# Mutating a helical minibinder against a BrnT family toxin

The target is a BrnT family toxin from the Microgenomates group: MGGLDQFWQKQLVSIMGFDWNEANQTKNYFKHAVSWQEVEEIFANQPLLILPDQQHSKNEIRYYALGRTNQNKQLLIVFTIRQNLIRVISARNQNKKERQTYAKI

The starting design is a 76-residue minibinder: QRRRRRKKEEREERKERNVMILMALLVNVAEQASDSKELYKFIEKKLAKRLKKVKDFSPEVRKQARRYLEMFKRRR

The predicted pose of the binder on its target:
């Protein structure tokens, strides 16, 4: 069974934007040198792989996304969807295994 | 004065980026979710709604929005 199917597809296509606040906008920059602008960029660039994170989806479906910024930084984004908005949980550079997966897309 | 113009330009750029990001996301979901005619119809409606917002955007953004629509139509 591949990445997106059925229920998750409907959640993703209903997204209307991002759920940022002032504190949330800077968190990943201080932690991982990833700006909120770079996070948004991966959703506009190709390739983009979105998969549900079954290990952490007990109360609320979490997704992870592998993508690239406009400057070709390769990121992993963990997010959930709340009220049709992307709520970013974490954003960081891809590790070696993730880059290998991303390169096959 | 200059600060107000820069803030207005940044707000408009943000709106353009937001619409384009959402259109790109719809196309990416369609590429990963083949075989669902209901989903494709839903995505098409969402794309059309966002295309209405694009008409007042820069020529470059309007061009890219048309490319997203073409990519989506090829996949059907």
């Amino acid at each position: 069974m591949g990445g997106l199917d059925q229920f998750w597809q409907k959640q993703l296509v209903s997204i209307m934007g991002f759920d940022w606040n002032e504190a949330n906008q800077t968190k990943n920059y201080f932690k991982h040198a990833v700006s909120w602008q770079e996070v948004e960029e991966i959703f506009a660039n190709q390739p983009l792989l979105i998969l549900p994170d079954q290990q952490h989806s007990k109360n609320e479906i979490r997704y992870y996304a592998l993508g690239r910024t406009n400057q070709n930084k390769q990121l992993l984004i963990v997010f959930t969807i709340r009220q049709n908005l992307i709520r970013v949980i974490s954003a960081r550079n891809q590790n070696k295994k993730e880059r290998q997966t991303y390169a096959k897309i | 004065q200059r600060r107000r113009r820069r803030k207005k330009e940044e707000r408009e750029e943000r709106k353009e980026r937001n619409v384009m990001i959402l259109m790109a996301l719809l196309v990416n979901v369609a590429e990963q979710a083949s075989d669902s005619k209901e989903l494709y119809k839903f995505i098409e409606k969402k794309l059309a709604k966002r295309l209405k917002k694009v008409k007042d955007f820069s020529p470059e953004v309007r061009k890219q929005a048309r490319r997203y629509l073409e990519m989506f139509k090829r996949r059907r």

The site on the target combines a helix bearing W8, Q9, K10, L12 and V13, a loop around I15, a second helix bearing E40, F43 and A44, and a loop-to-strand stretch from N45 to I50. The binder lays helix 1 across this largely hydrophobic surface, with helix 2 beside target V13. All structures and binding effects here are computed, not measured, and may be mistaken.

## 1. Q32A/L39V

With Q32A/L39V, predicted affinity decreases. Binder Q32 originally touches target L4 and hydrogen-bonds to the L48 backbone, while binder L39 rests on target Q9 and V13. Shortening both plausibly weakens two footholds, but the variant cannot be placed reliably on the target. The starting design remains the current lead.

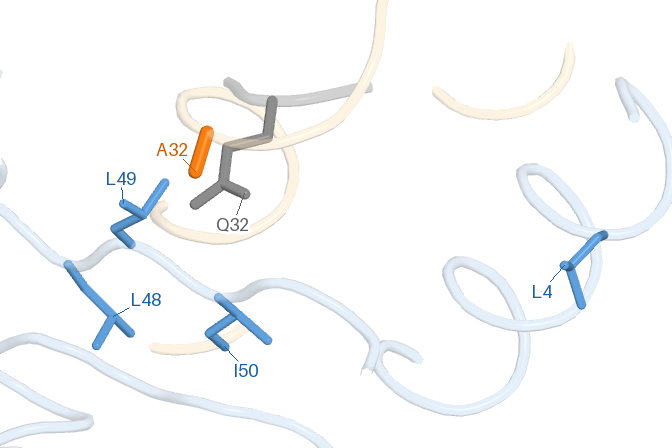
Q32A near target L4, L48, L49 and I50, with the old side chain gray, the new one orange and target residues blue. Dashes in these pictures mark polar contacts in a single prediction; some don't hold up in repeat predictions, and the text doesn't count them.

## 2. L25F/V29L

L25F/V29L comes out ahead in the prediction and becomes the current lead. Where binder L25 reaches only target I15, phenylalanine fills a hydrophobic pocket lined by L12, I15, F43, L48 and I50. Binder L29 keeps valine's partners, target L12 and V13, with a longer side chain. Nearby, binder N28 gains hydrogen bonds to the backbone of target F43 and N45.

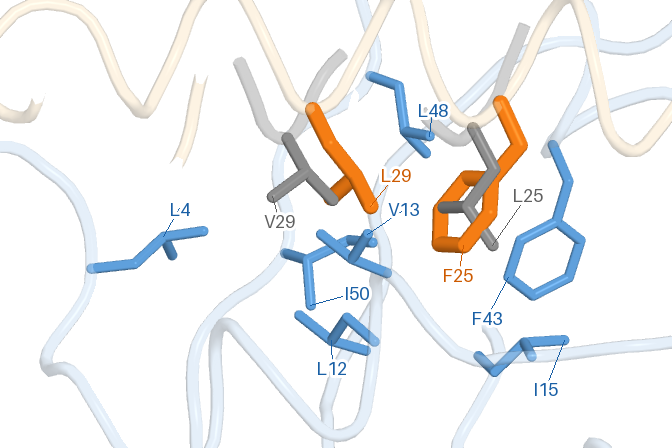
L25F/V29L among target L12, V13, I15, F43, L48 and I50.

## 3. F25L

Reverting one mutation with F25L leaves predicted affinity about the same. Leucine again touches only target I15, so the ring's extra contacts seem dispensable here. This variant is the start plus V29L, which suggests that L29 supplies much of the preceding gain. The current lead keeps F25.

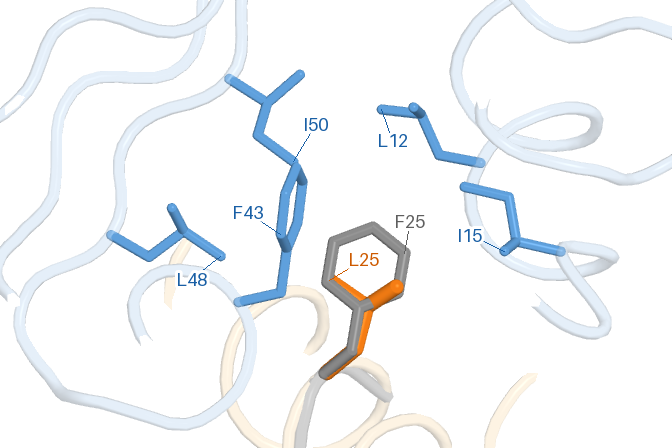
F25L beside target L12, I15, F43, L48 and I50.

## 4. F25I

The predicted effect of F25I is negative, so F25 stays. Isoleucine reaches only target F43, and binder N28 loses both backbone hydrogen bonds. Since leucine is tolerated, reduced size alone is an unlikely cause. Branching close to the backbone may make isoleucine a less comfortable fit in this setting.

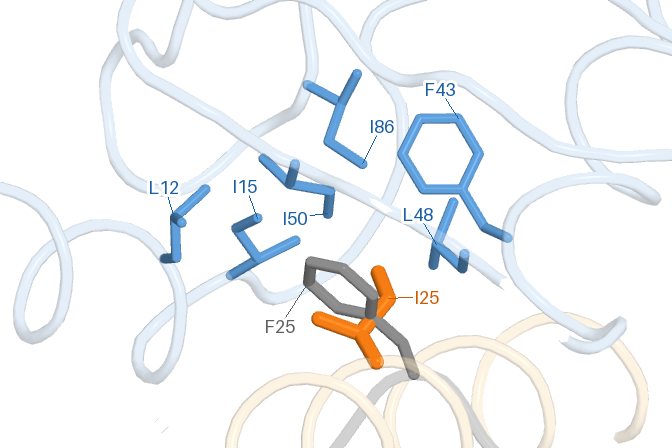
F25I beside target L12, I15, F43, L48 and I50.

## 5. A33F

A33F increases predicted affinity and joins the current lead. The binder's alanine has no lasting contact, whereas phenylalanine lies against target W8, Q9 and L12. The ring probably helps by burying nonpolar surface on the target helix that a methyl group cannot reach.

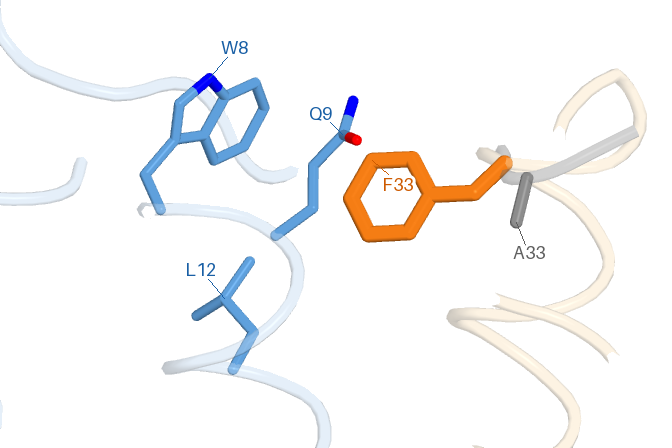
A33F beside target W8, Q9 and L12.

## 6. Q1N/L26Y/E31I

Q1N/L26Y/E31I comes out level in the prediction and is not kept. Binder Y26 trades leucine's packing on target V13 for a hydrogen bond to the I15 backbone. Binder I31 gives up glutamate's hydrogen bond to target Q46, and position 1 stays off the interface. The gains and losses may cancel.

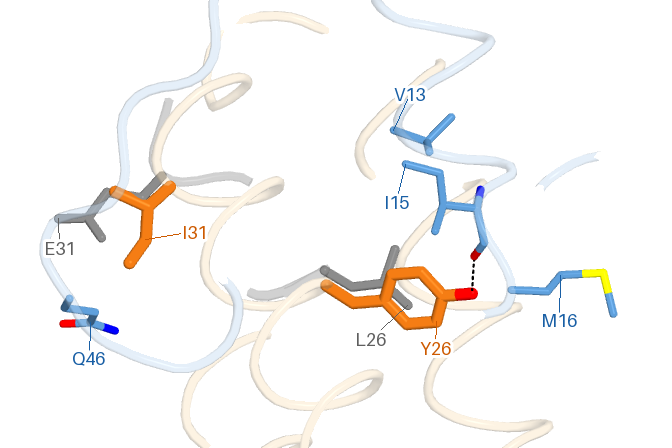
L26Y and E31I with target V13, I15, M16 and Q46.

## 7. K41D/R50I/R75I

Predicted affinity holds steady with K41D/R50I/R75I, and the current lead stands. Binder positions 41 and 75 have no persistent target contact before or after. Binder R50 only grazes target I15 and M16 in this lead, so isoleucine has little to lose.

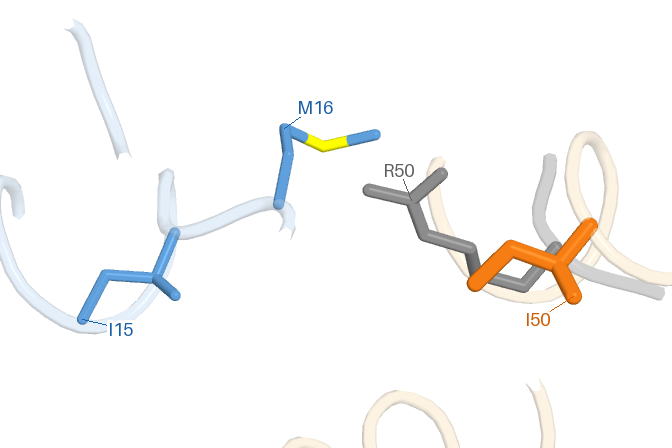
R50I near target I15 and M16.

## 8. N18Y/N28Y

By the model, N18Y/N28Y is about as likely to bind as the current lead, which is retained. Binder Y18 settles against target F18 and E40, where asparagine hardly reaches the surface. Binder Y28 replaces hydrogen bonds to target F43, N45 and Q46 with one to the L48 backbone. New packing may offset the lost polar network.

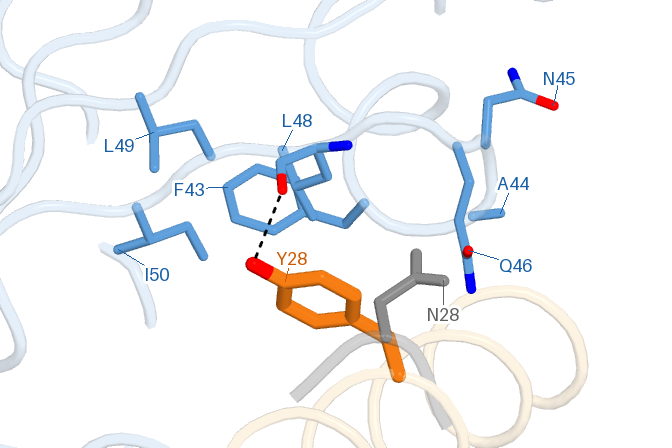
N28Y near target F43, N45, Q46 and L48.

## 9. A24I/F25D/E38K

A24I/F25D/E38K falls far behind in the prediction and is dropped. No reliable pose emerges, so any explanation rests on the old contacts. Binder D25 would bury a charge in the hydrophobic pocket, binder K38 would turn a salt bridge with target K10 into repulsion, and binder I24 might crowd target A44. The buried charge is a strong suspect, but is not tested alone.

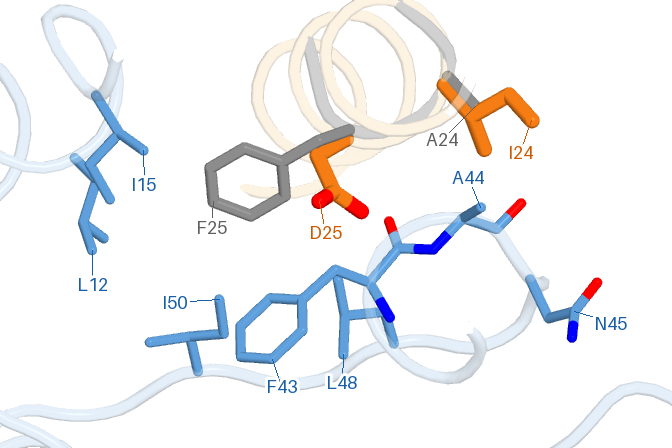
F25D and A24I laid onto the earlier design's pose, near target I15, F43, A44, L48 and I50.

## 10. R6T/L39I/F42L

For R6T/L39I/F42L the predicted effect is positive, making it the current lead. Binder I39 still meets target Q9 and K10, binder L42 still meets target K10 and V13, and position 6 remains clear of the interface. The contacts do not explain the gain, and no single mutation can take the credit.

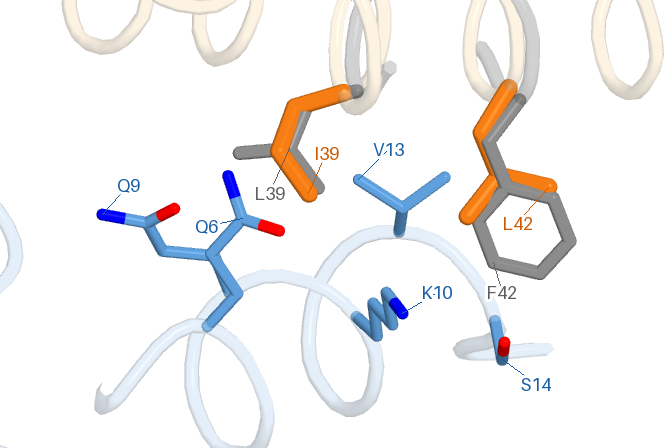
L39I and F42L facing target Q9, K10 and V13.

## 11. R17Y/N18Q/A24F

R17Y/N18Q/A24F is less likely to bind, by the model, and is set aside. Binder R17 forms a salt bridge with target E40 and a hydrogen bond to the Q37 backbone, and tyrosine loses both. Binder Q18 gains a hydrogen bond to target E40, but a neutral amide may be a poor substitute for the charge pair. Binder F24 touches only target A44, just as alanine does.

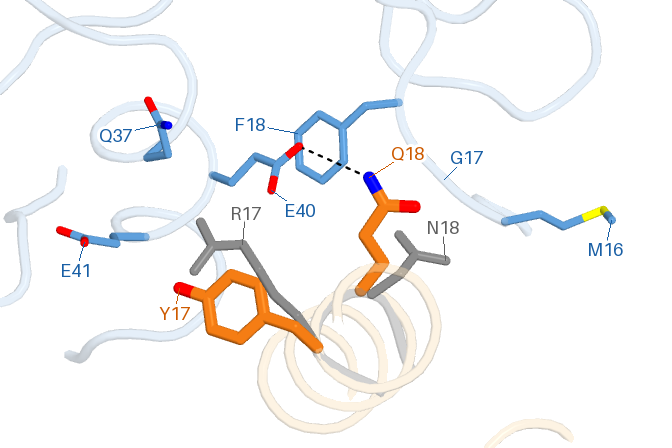
R17Y and N18Q near target Q37, E40 and E41.

## 12. D56G

D56G makes no appreciable difference to predicted affinity and is not adopted. This binder loop position lies away from the target with either residue, consistent with the flat result.

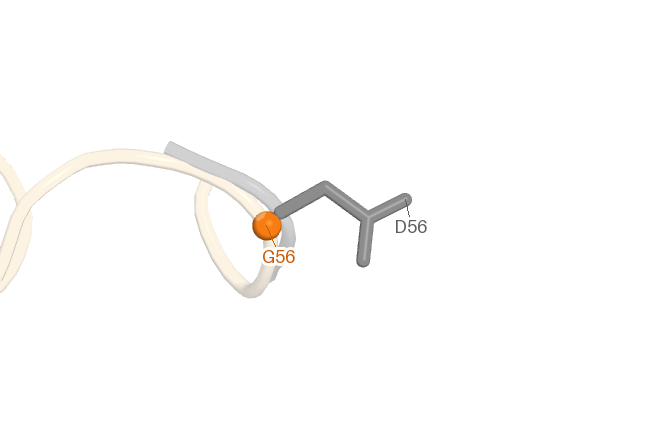
D56G, with no target residue close enough to be drawn.

## 13. N28H/F33D/R50Y

Predicted affinity decreases with N28H/F33D/R50Y, leaving the current lead in place. Binder D33 only brushes target Q9, surrendering the ring's packing on W8 and L12. Binder H28 keeps a hydrogen bond to target Q46 but exchanges the F43 and N45 backbone bonds for one to A44. Binder Y50 loses arginine's bond to the target I15 backbone. Given the benefit of A33F alone, losing that ring probably contributes.

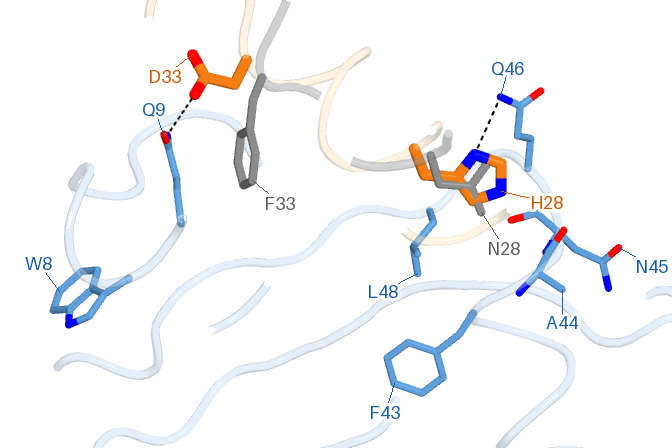
N28H and F33D with target W8, Q9, F43, A44, N45 and Q46.

## 14. I39M

The predicted effect of I39M is neutral, so I39 stays. Methionine keeps contact with target Q9 and K10 and extends to V13, while binder S36 loses its hydrogen bond to target Q6. The position seems to accept several sizeable nonpolar side chains.

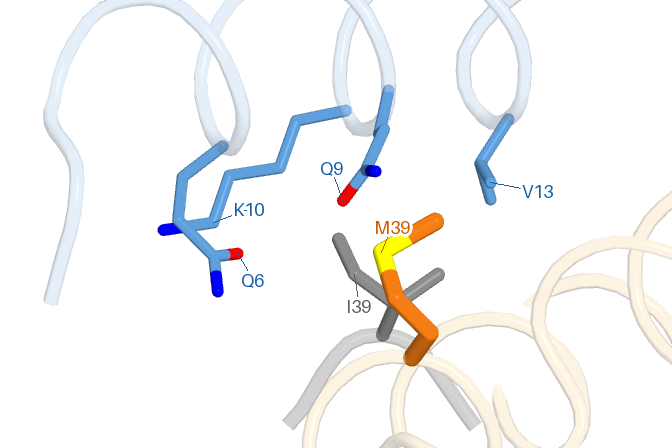
I39M beside target Q6, Q9, K10 and V13.

## 15. Q1H

Q1H ties with the current lead in the prediction and is not carried forward. Neither glutamine nor histidine at the binder's N-terminus engages the target consistently.

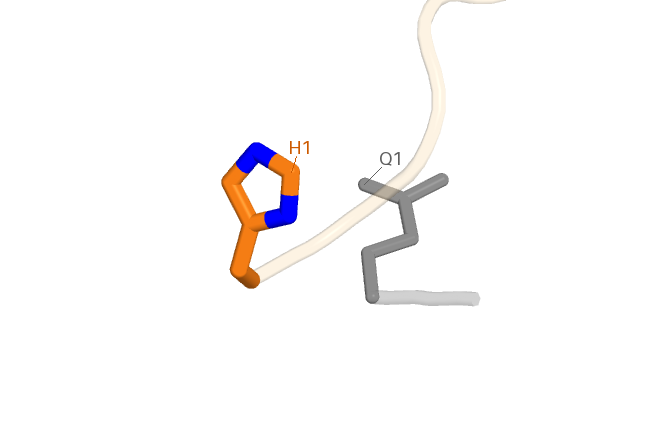
Q1H, with no target residue near enough to be drawn.

## 16. R17V/I39N/K46L

R17V/I39N/K46L decreases predicted affinity sharply and is discarded. Binder V17 loses the salt bridge to target E40 and the bond to Q37. Binder N39 leaves target Q9 and K10 for L4, hydrogen-bonding to its backbone. Binder L46 packs more fully against target V13 than lysine does, but this apparently cannot offset losses on both helices.

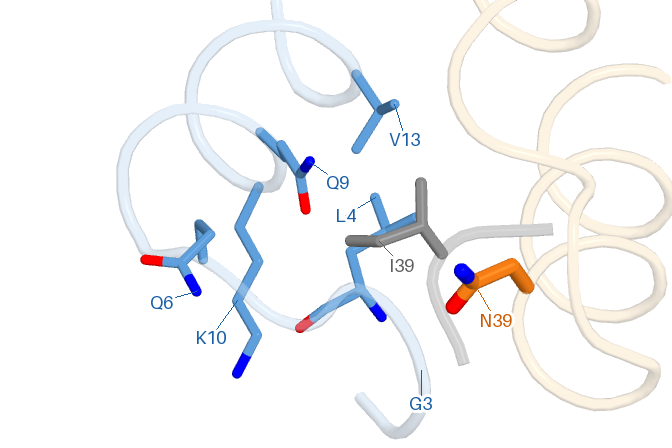
I39N near target L4, Q9, K10 and V13.

## 17. F25I

On the current lead, F25I leaves predicted affinity essentially unchanged, and F25 is retained. Isoleucine again touches only target F43, but this time binder N28 keeps its backbone hydrogen bonds. The mutations added since variant 4 may steady the interface enough to absorb the smaller side chain.

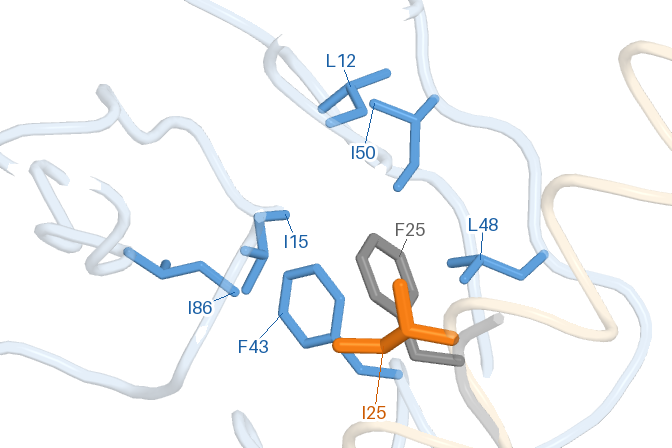
F25I with target L12, I15, F43, L48 and I50.

## What the predictions favor

The best design is variant 10, carrying R6T/L25F/V29L/A33F/L39I/F42L. It comes out far ahead of the start in the prediction, with a confidently modelled interface.

Its sequence is: QRRRRTKKEEREERKERNVMILMAFLVNLAEQFSDSKEIYKLIEKKLAKRLKKVKDFSPEVRKQARRYLEMFKRRR

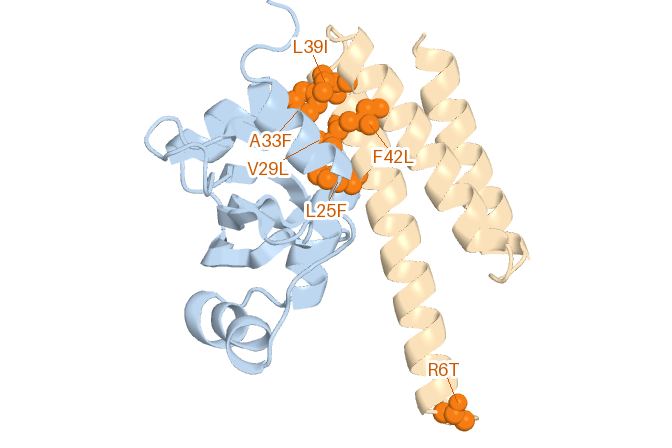
The final complex, with the target pale blue, the binder pale orange and side chains that differ from the start as orange spheres.

The predictions favor a hydrophobic stripe along binder helix 1: leucine at 29 over target L12 and V13, and phenylalanine at 33 against target W8, Q9 and L12. Binder position 25 suits a nonpolar residue. Phenylalanine fills its pocket most fully, leucine does about as well, and isoleucine depends on the background. On binder helix 2, sizeable aliphatic residues at 39 and 42 cover target Q9, K10 and V13.

Around this core, the favored design pairs binder R17 with target E40 and binder E38 with target K10, while binder N28 and Q32 hydrogen-bond to the target backbone. Variants that put aspartate at binder 25 or 33, shrink 39 to valine or asparagine, or remove R17 all fall behind in the prediction. These changes are worth avoiding, though each is seen only alongside other mutations.